The target is a DUF2513 domain-containing protein from Bacillota.

Target sequence: MKLNNDCVRDILLTLEEICTYDSSFSYDMDNDKPHLLTPYTHDEILYHVNQCRMANLIIDVHFYDGGDSFDIGDLSPSGHQYLANIRSDKIWNKTKKVASEIGVNSLSAMTQISTQIISSIIKSHFGLA

Starting nanobody, numbered sequentially along the chain rather than by an antibody scheme: EVQLAESGGGLVEPGGSLRLSCAASGRILNILSMGWGRQAPGKQRELVATIASNGATLYVDSVKGRFTISRDNAKNTVYLQMNSLKPEDTAVYYCNAFYLDEDDDYVSSWGQGTQVTVSS

Predicted complex (target, then binder):
Amino acid sequence: MKLNNDCVRDILLTLEEICTYDSSFSYDMDNDKPHLLTPYTHDEILYHVNQCRMANLIIDVHFYDGGDSFDIGDLSPSGHQYLANIRSDKIWNKTKKVASEIGVNSLSAMTQISTQIISSIIKSHFGLA
Amino acid sequence: EVQLAESGGGLVEPGGSLRLSCAASGRILNILSMGWGRQAPGKQRELVATIASNGATLYVDSVKGRFTISRDNAKNTVYLQMNSLKPEDTAVYYCNAFYLDEDDDYVSSWGQGTQVTVSS
């Protein structure tokens, strides 16, 4: 399945809204989806949750019943950092545009591109490059 | 709109230390960076240090290794630890917040300033 960066972002936004020290995100294919995840099929959500887990963007991930259900403890520190980069639609759209122009589609590339975009905007604002 | 409150300025001897604080309040959504600028008498304001929302820091060359910027996201507060202070560090220090407003336009807000004086 092709990496859907919008699905990844919507997963991270969902976790930020739901997860606390004392609560986790629980998902079951037979239950109503969180609002931000309604555009995605169960297979698409499962695929991207596993991609986020392998990229260390989320922690305490447990899959049940062949992936029909799972829970996620929280965002990782790296997950919070990436979400901070891409929360704004303005930054997110720039990140996707740059990735498309250079022909890359990986979470590692998106993390690097978003970081560079933020740095460039800050430097430009202060006249530093 | 973001409101900024600086504190921690004062008079110190050369080689001394000060710690500046800046608390942000109001509309604090989508902050890209917080930081510090300074303005010495008869000079233009210059950037000193920034810390991005993702934790990345940037310093002007004249303060690298002497100043450390940090933040407490829970309090929306940024700190500037200034060590090994020199007379040329004497200036009014201004807190900065750089953010996207509700229309996704870039906005830069500056505080009222706090005086730092380094003299023997």

All structures and binding effects described here are predicted by computation, and none has been measured.

Q: How does Y106I, in the binder's CDR3, compare with the starting design?

A: It ranks far lower, so the start remains the working design. The binder's Tyr106 lies against the target's Lys90 and Ile121, and with isoleucine there, no reliable complex is predicted. A broad ring can cover both a lysine's carbon chain and a hydrophobic neighbor, which a short, branched side chain probably cannot.

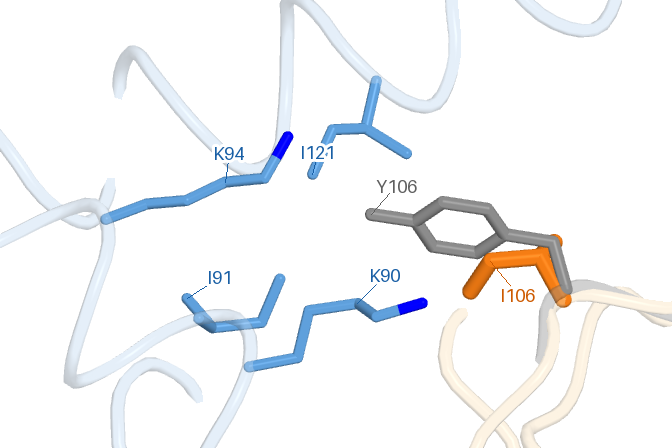
Y106I overlaid on the earlier pose near Lys90 and Ile121, with the old side chain gray, the new one orange and target residues blue. In every panel, a dashed line is a polar contact in that particular model; only those that persist from model to model count as bonds in the text.

Q: What does F98W, also in CDR3, do?

A: The variant ranks far lower and is dropped. The binder's Phe98 rests on Ile121, Ile122 and His125, along one target helix. Tryptophan is also aromatic, but it leaves the binding position uncertain, perhaps because its larger ring system does not fit.

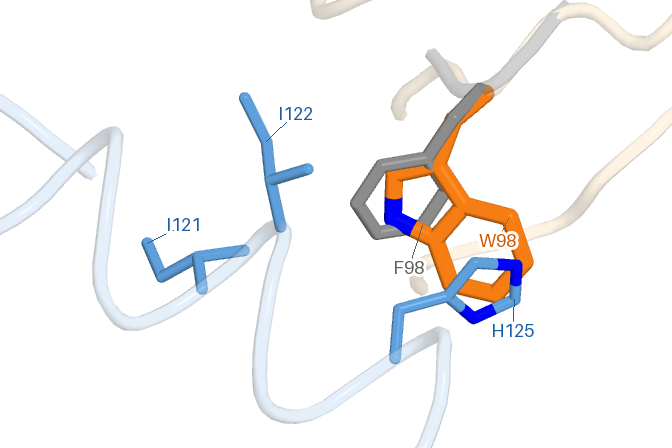
F98W overlaid on the earlier pose, with the target's Ile121, Ile122 and His125.

Q: How do L32P in CDR1 and N96G in CDR3 fare together?

A: They rank far lower, and neither is kept. The binder's Leu32 only grazes the target's Ile118, Ile121 and Ile122, while its Asn96 sits against the target's Phe126. The pair yields no dependable complex. Proline restricts the backbone and glycine removes a side chain, so either could be responsible.

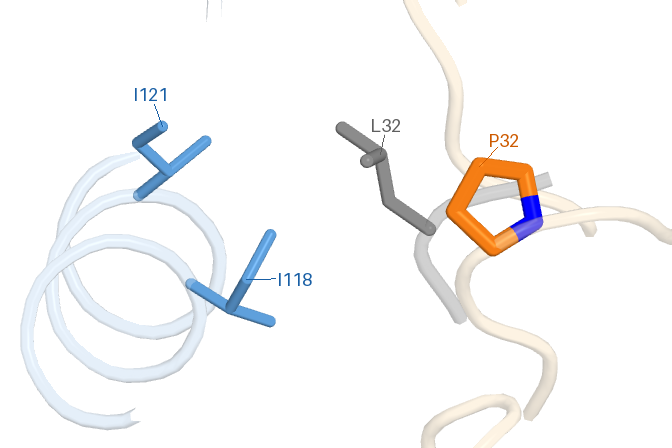
L32P overlaid on the earlier pose, beside the target's Ile118 and Ile121.

Q: What happens with Y106D?

A: This ranks lower and is set aside. Aspartate trades the tyrosine's packing on the target's Lys90 and Ile121 for a salt bridge to Lys90. Other contacts shift too: the binder's Leu100 moves from target Lys90 to Ile91, its Leu29 and Asp104 gain hydrogen bonds to target Arg87 and Ser88 respectively, and its Asn54 loses one to target Asn85. The charge pair apparently does not make up for the missing ring.

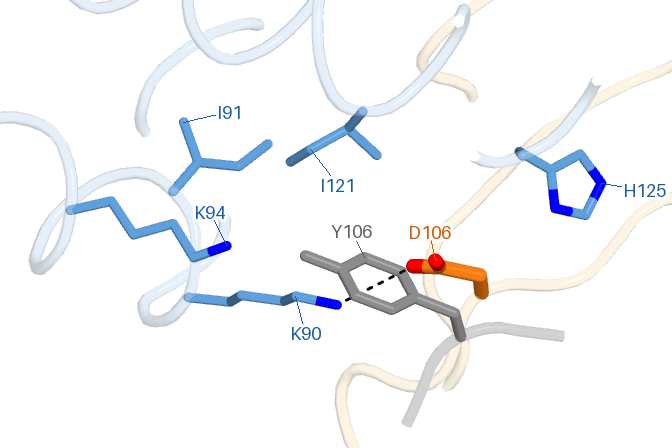
Y106D among the target's Lys90, Ile91, Lys94 and Ile121.

Q: Where does F98P rank?

A: Far lower, so phenylalanine stays. The ring that met the target's Ile121, Ile122 and His125 is gone, and no clear binding arrangement emerges. Proline has little reach and lacks a backbone NH, so it may disturb CDR3 as well as leaving the helix uncovered.

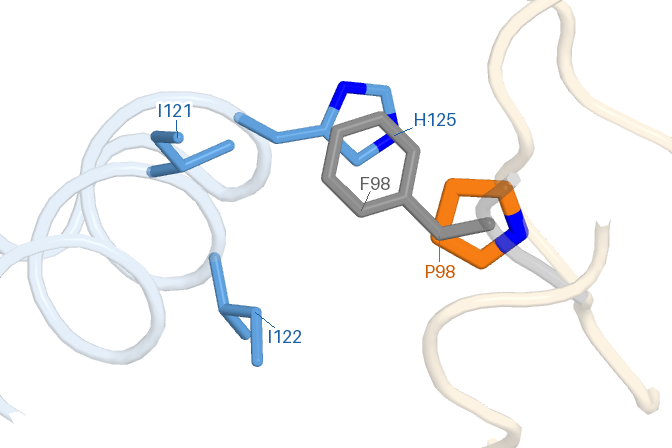
F98P overlaid on the earlier pose, facing the target's Ile121, Ile122 and His125.

Q: What is the effect of Y106R?

A: It ranks far lower and is discarded, with no trustworthy complex to inspect. Arginine is long enough to replace tyrosine, but it would bring a positive charge next to the target's Lys90 and offer Ile121 a poorer surface. That fits the milder loss with negatively charged aspartate.

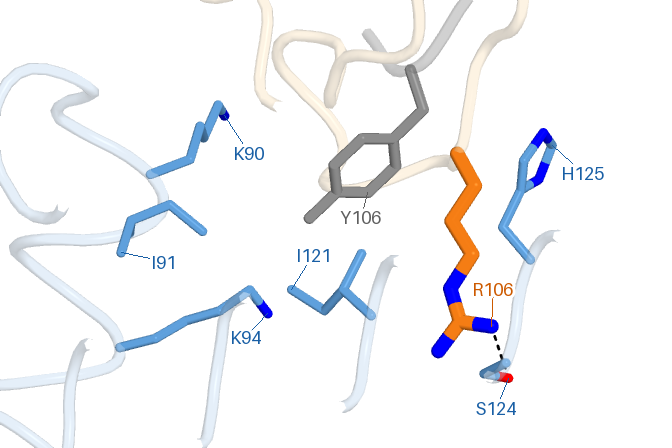
Y106R with the target's Lys90, Lys94, Ile121 and His125.

Q: What comes of pairing S33Q in CDR1 with S108L in CDR3?

A: The pair ranks far lower and is not retained. The binder's Ser33 touches the target's Ile122, and its Ser108 both touches and hydrogen-bonds to the target's His125. The variant cannot be placed with confidence. Glutamine may crowd the helix, and leucine's side chain cannot hydrogen-bond, but this round does not separate the effects.

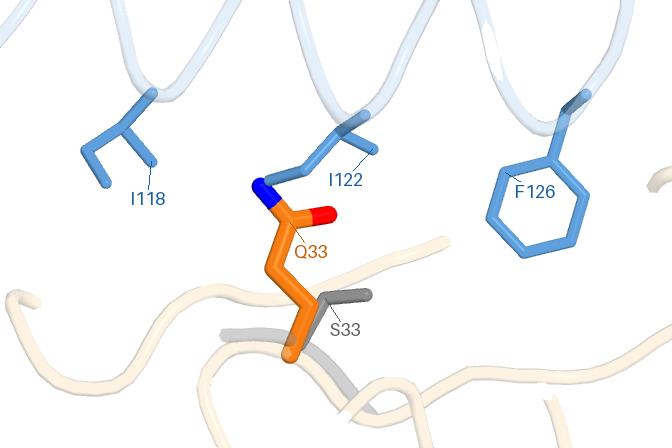
S33Q overlaid on the earlier pose, near the target's Ile118, Ile122 and Phe126.

Q: How does F98I compare?

A: It ranks about the same, and the working design keeps Phe98. Isoleucine holds on to the target's Ile122 and His125 and exchanges Ile121 for Phe126. Meanwhile the binder's Leu32 settles onto target Ile118 and Ile121, its Tyr106 reaches target Ile91, and its Asp104 stops packing on target Lys90. An aromatic ring thus seems dispensable at 98 when neighbors can take up the slack.

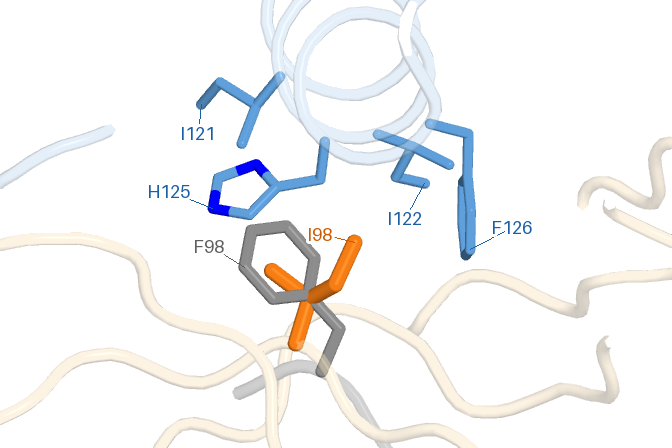
F98I against the target's Ile121, Ile122, His125 and Phe126.

Q: What does S33Y do?

A: This edit ranks far lower and is left behind. The binder's small Ser33 already reaches the target's Ile122, and tyrosine gives no convincing complex. There is probably little spare room here, which would also fit the round that included glutamine.

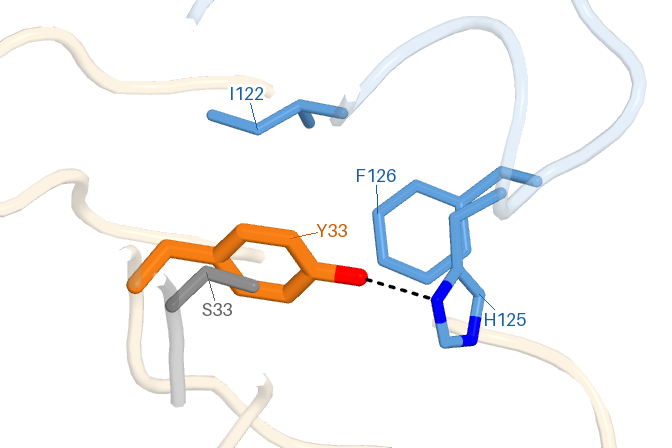
S33Y near the target's Ile122, His125 and Phe126.

Q: How do F98L and Y106M perform together?

A: They rank far lower, so both rings stay. Each original side chain leans on the target's Ile121, and replacing both leaves the binder's placement unresolved. Leucine and methionine are hydrophobic, so that property alone seems insufficient. Since isoleucine is tolerated at 98, the loss of Tyr106 is a plausible cause, though an unconfirmed one.

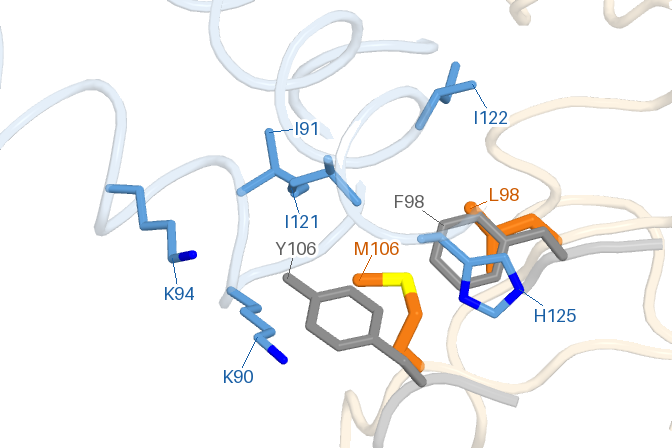
F98L and Y106M with the target's Lys90, Ile121, Ile122 and His125.

Q: What about N30K in CDR1 combined with F98N?

A: The combination ranks far lower and is abandoned, as no firm complex is predicted. The binder's Asn30 only brushes the target's Arg87 and Ser88, and lysine would put a like charge near that arginine. Asparagine at 98 would set a polar amide against the target's Ile121 and Ile122. Either or both could matter.

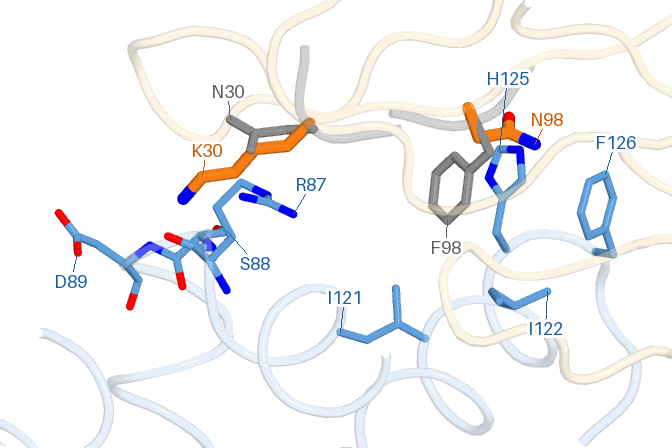
N30K and F98N overlaid on the earlier pose, with the target's Arg87, Ser88, Ile121 and Ile122.

Q: How does N54H in CDR2 fare alongside F98S?

A: Together they rank far lower, and neither carries forward. The binder's Asn54 makes a backbone hydrogen bond with the target's Gln81, and touches and hydrogen-bonds to its Asn85. The variant has no well-defined placement. Histidine may spoil that polar fit, but serine also removes most of the hydrophobic surface at 98, so the cause stays open.

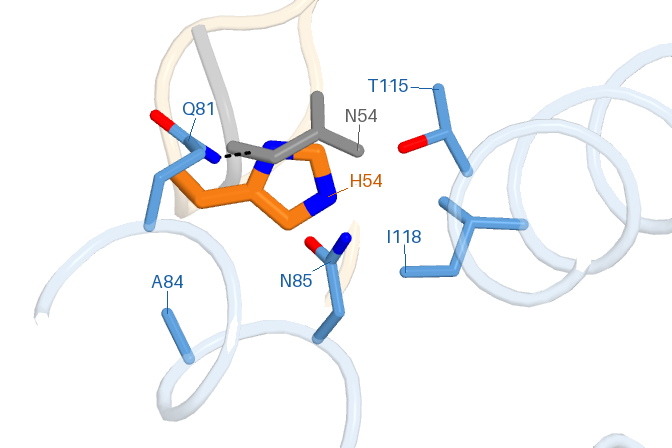
N54H near the target's Gln81, Ala84 and Asn85.

Q: What follows from L32K with Y106H?

A: This pair ranks far lower and is dropped, lacking a reliable complex. Lysine brings a charge toward the target's Ile118, Ile121 and Ile122, while histidine offers its Lys90 and Ile121 a smaller, more polar ring. Both plausibly suit these surfaces poorly, though neither is tested alone.

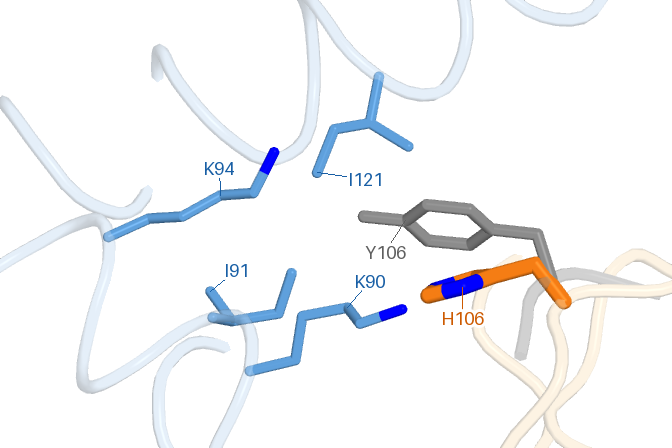
Y106H overlaid on the earlier pose, beside the target's Lys90, Ile91 and Ile121.

Q: What is the effect of L58F, in CDR2?

A: It ranks higher and becomes the working design. The binder's Leu58 packs only against the target's Lys123. Phenylalanine keeps that contact and spreads onto the target's Ser119 and Ile122 in the same helix and Leu128 in the loop beyond. The wider ring likely helps by covering nonpolar surface that leucine leaves open.

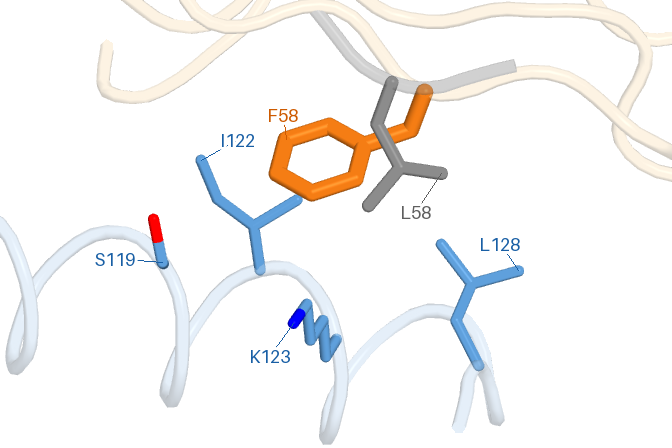
L58F with the target's Ser119, Ile122, Lys123 and Leu128.

Q: How does N96G fare alone, made on the design carrying Phe58?

A: It ranks far lower, and Asn96 stays. Glycine leaves no side chain to meet the target's Phe126, and the predicted complex becomes unreliable. Lost packing or a looser CDR3 base could explain this. The edit may also account for the earlier drop with L32P, though that does not clear the proline.

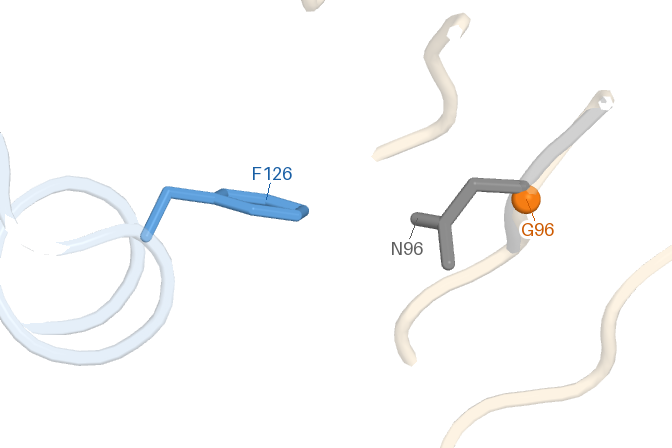
N96G overlaid on the earlier pose, next to the target's Phe126.

Q: What do L32I and S108D do together?

A: The pair ranks higher, and both join Phe58 in the working design. The binder's Ile32 rests against the target's Ile122, which leucine merely skimmed. Its Asp108 keeps the hydrogen bond to target His125 and adds packing that serine lacks in the Phe58 design. A snugger hydrophobic fit and a carboxylate beside histidine both make chemical sense, but the credit cannot be divided.

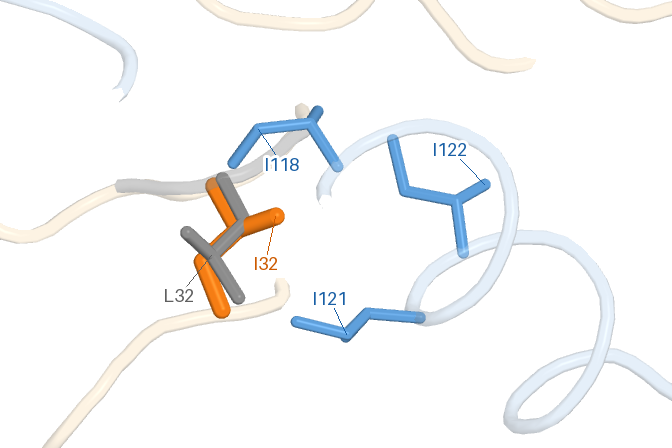
L32I beside the target's Ile118, Ile121 and Ile122.

Q: How does L100Y in CDR3 fare with the reversion D108S?

A: This ranks far lower, so Leu100 and Asp108 remain. Leucine packs on the target's Lys90, whereas tyrosine lies against its Ser88. Ser108 still hydrogen-bonds to target His125 but no longer packs on it. The binder's Asp104 gains hydrogen bonds to target Ser88 and the Lys90 backbone, and its Asp105 forms a salt bridge with Lys90. These polar gains apparently fail to offset the lost packing, and neither edit can be singled out.

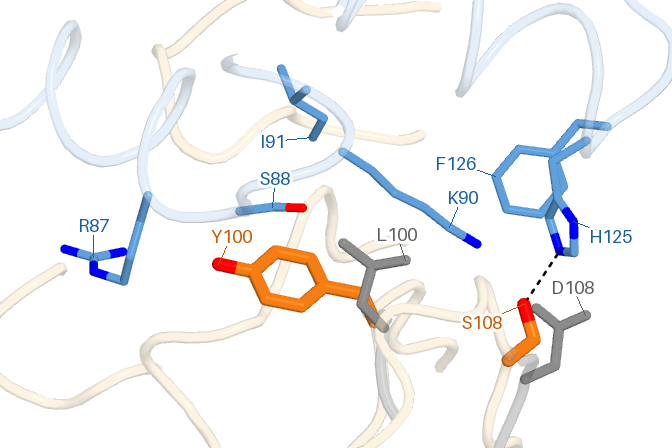
L100Y and D108S with the target's Ser88, Lys90 and His125.

Q: What does D104N, in CDR3, change?

A: It ranks about the same, so Asp104 is kept. Asparagine preserves the backbone hydrogen bond with the target's Lys90 but loses the packing against it. Neither that packing nor the negative charge seems to matter much.

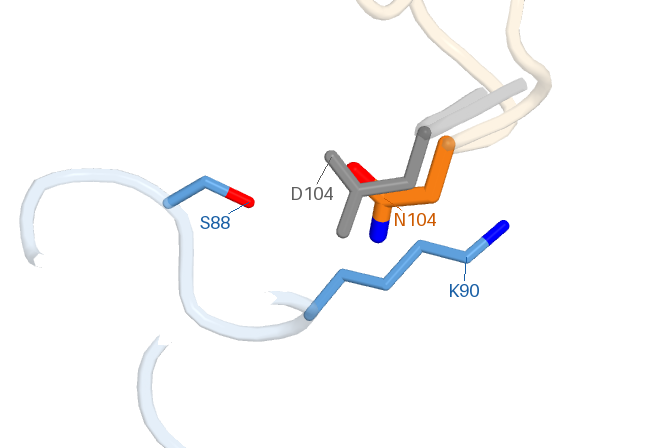
D104N near the target's Ser88 and Lys90.

The best design overall carries L32I, L58F and S108D. It ranks far higher than the start, and its interface is predicted with confidence.

Final sequence: EVQLAESGGGLVEPGGSLRLSCAASGRILNIISMGWGRQAPGKQRELVATIASNGATFYVDSVKGRFTISRDNAKNTVYLQMNSLKPEDTAVYYCNAFYLDEDDDYVDSWGQGTQVTVSS

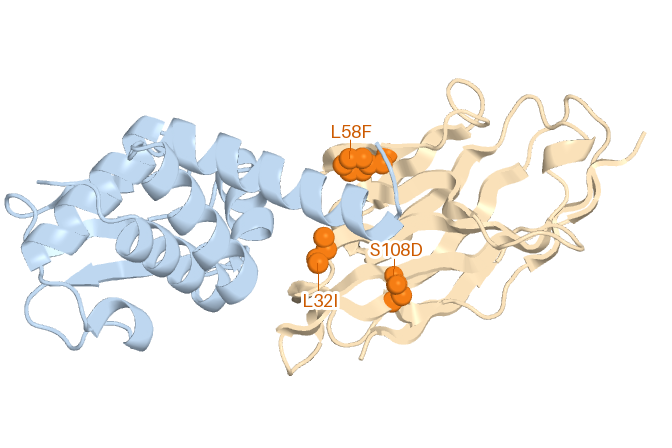
The whole final complex, with the target pale blue, the binder pale orange and the side chains that differ from the start as orange spheres.

The predictions favor a binder that closely covers the target's helix from Ser119 to Phe126, along with Leu128. On the binder, that means phenylalanine at 58, phenylalanine or isoleucine at 98, and a small serine at 33. Ile32 against target Ile122 and Asp108 against target His125 are favored as a pair. The binder's Leu47, Thr50 and Asn96 surround target Phe126, though only position 96 is tested.

Toward the target's Lys90, the predictions prefer the binder's Tyr106, which also reaches target Ile121, and the best design retains Leu100. Position 104 accepts aspartate or asparagine. The binder's Asn54 and Leu29 supply hydrogen bonds to target Asn85 and Arg87, although their individual worth is unknown.

The predictions argue against bulk at 33, glycine at 96, tryptophan or proline at 98, and every tested replacement for Tyr106. They also caution against giving up close packing for new salt bridges around the target's Lys90.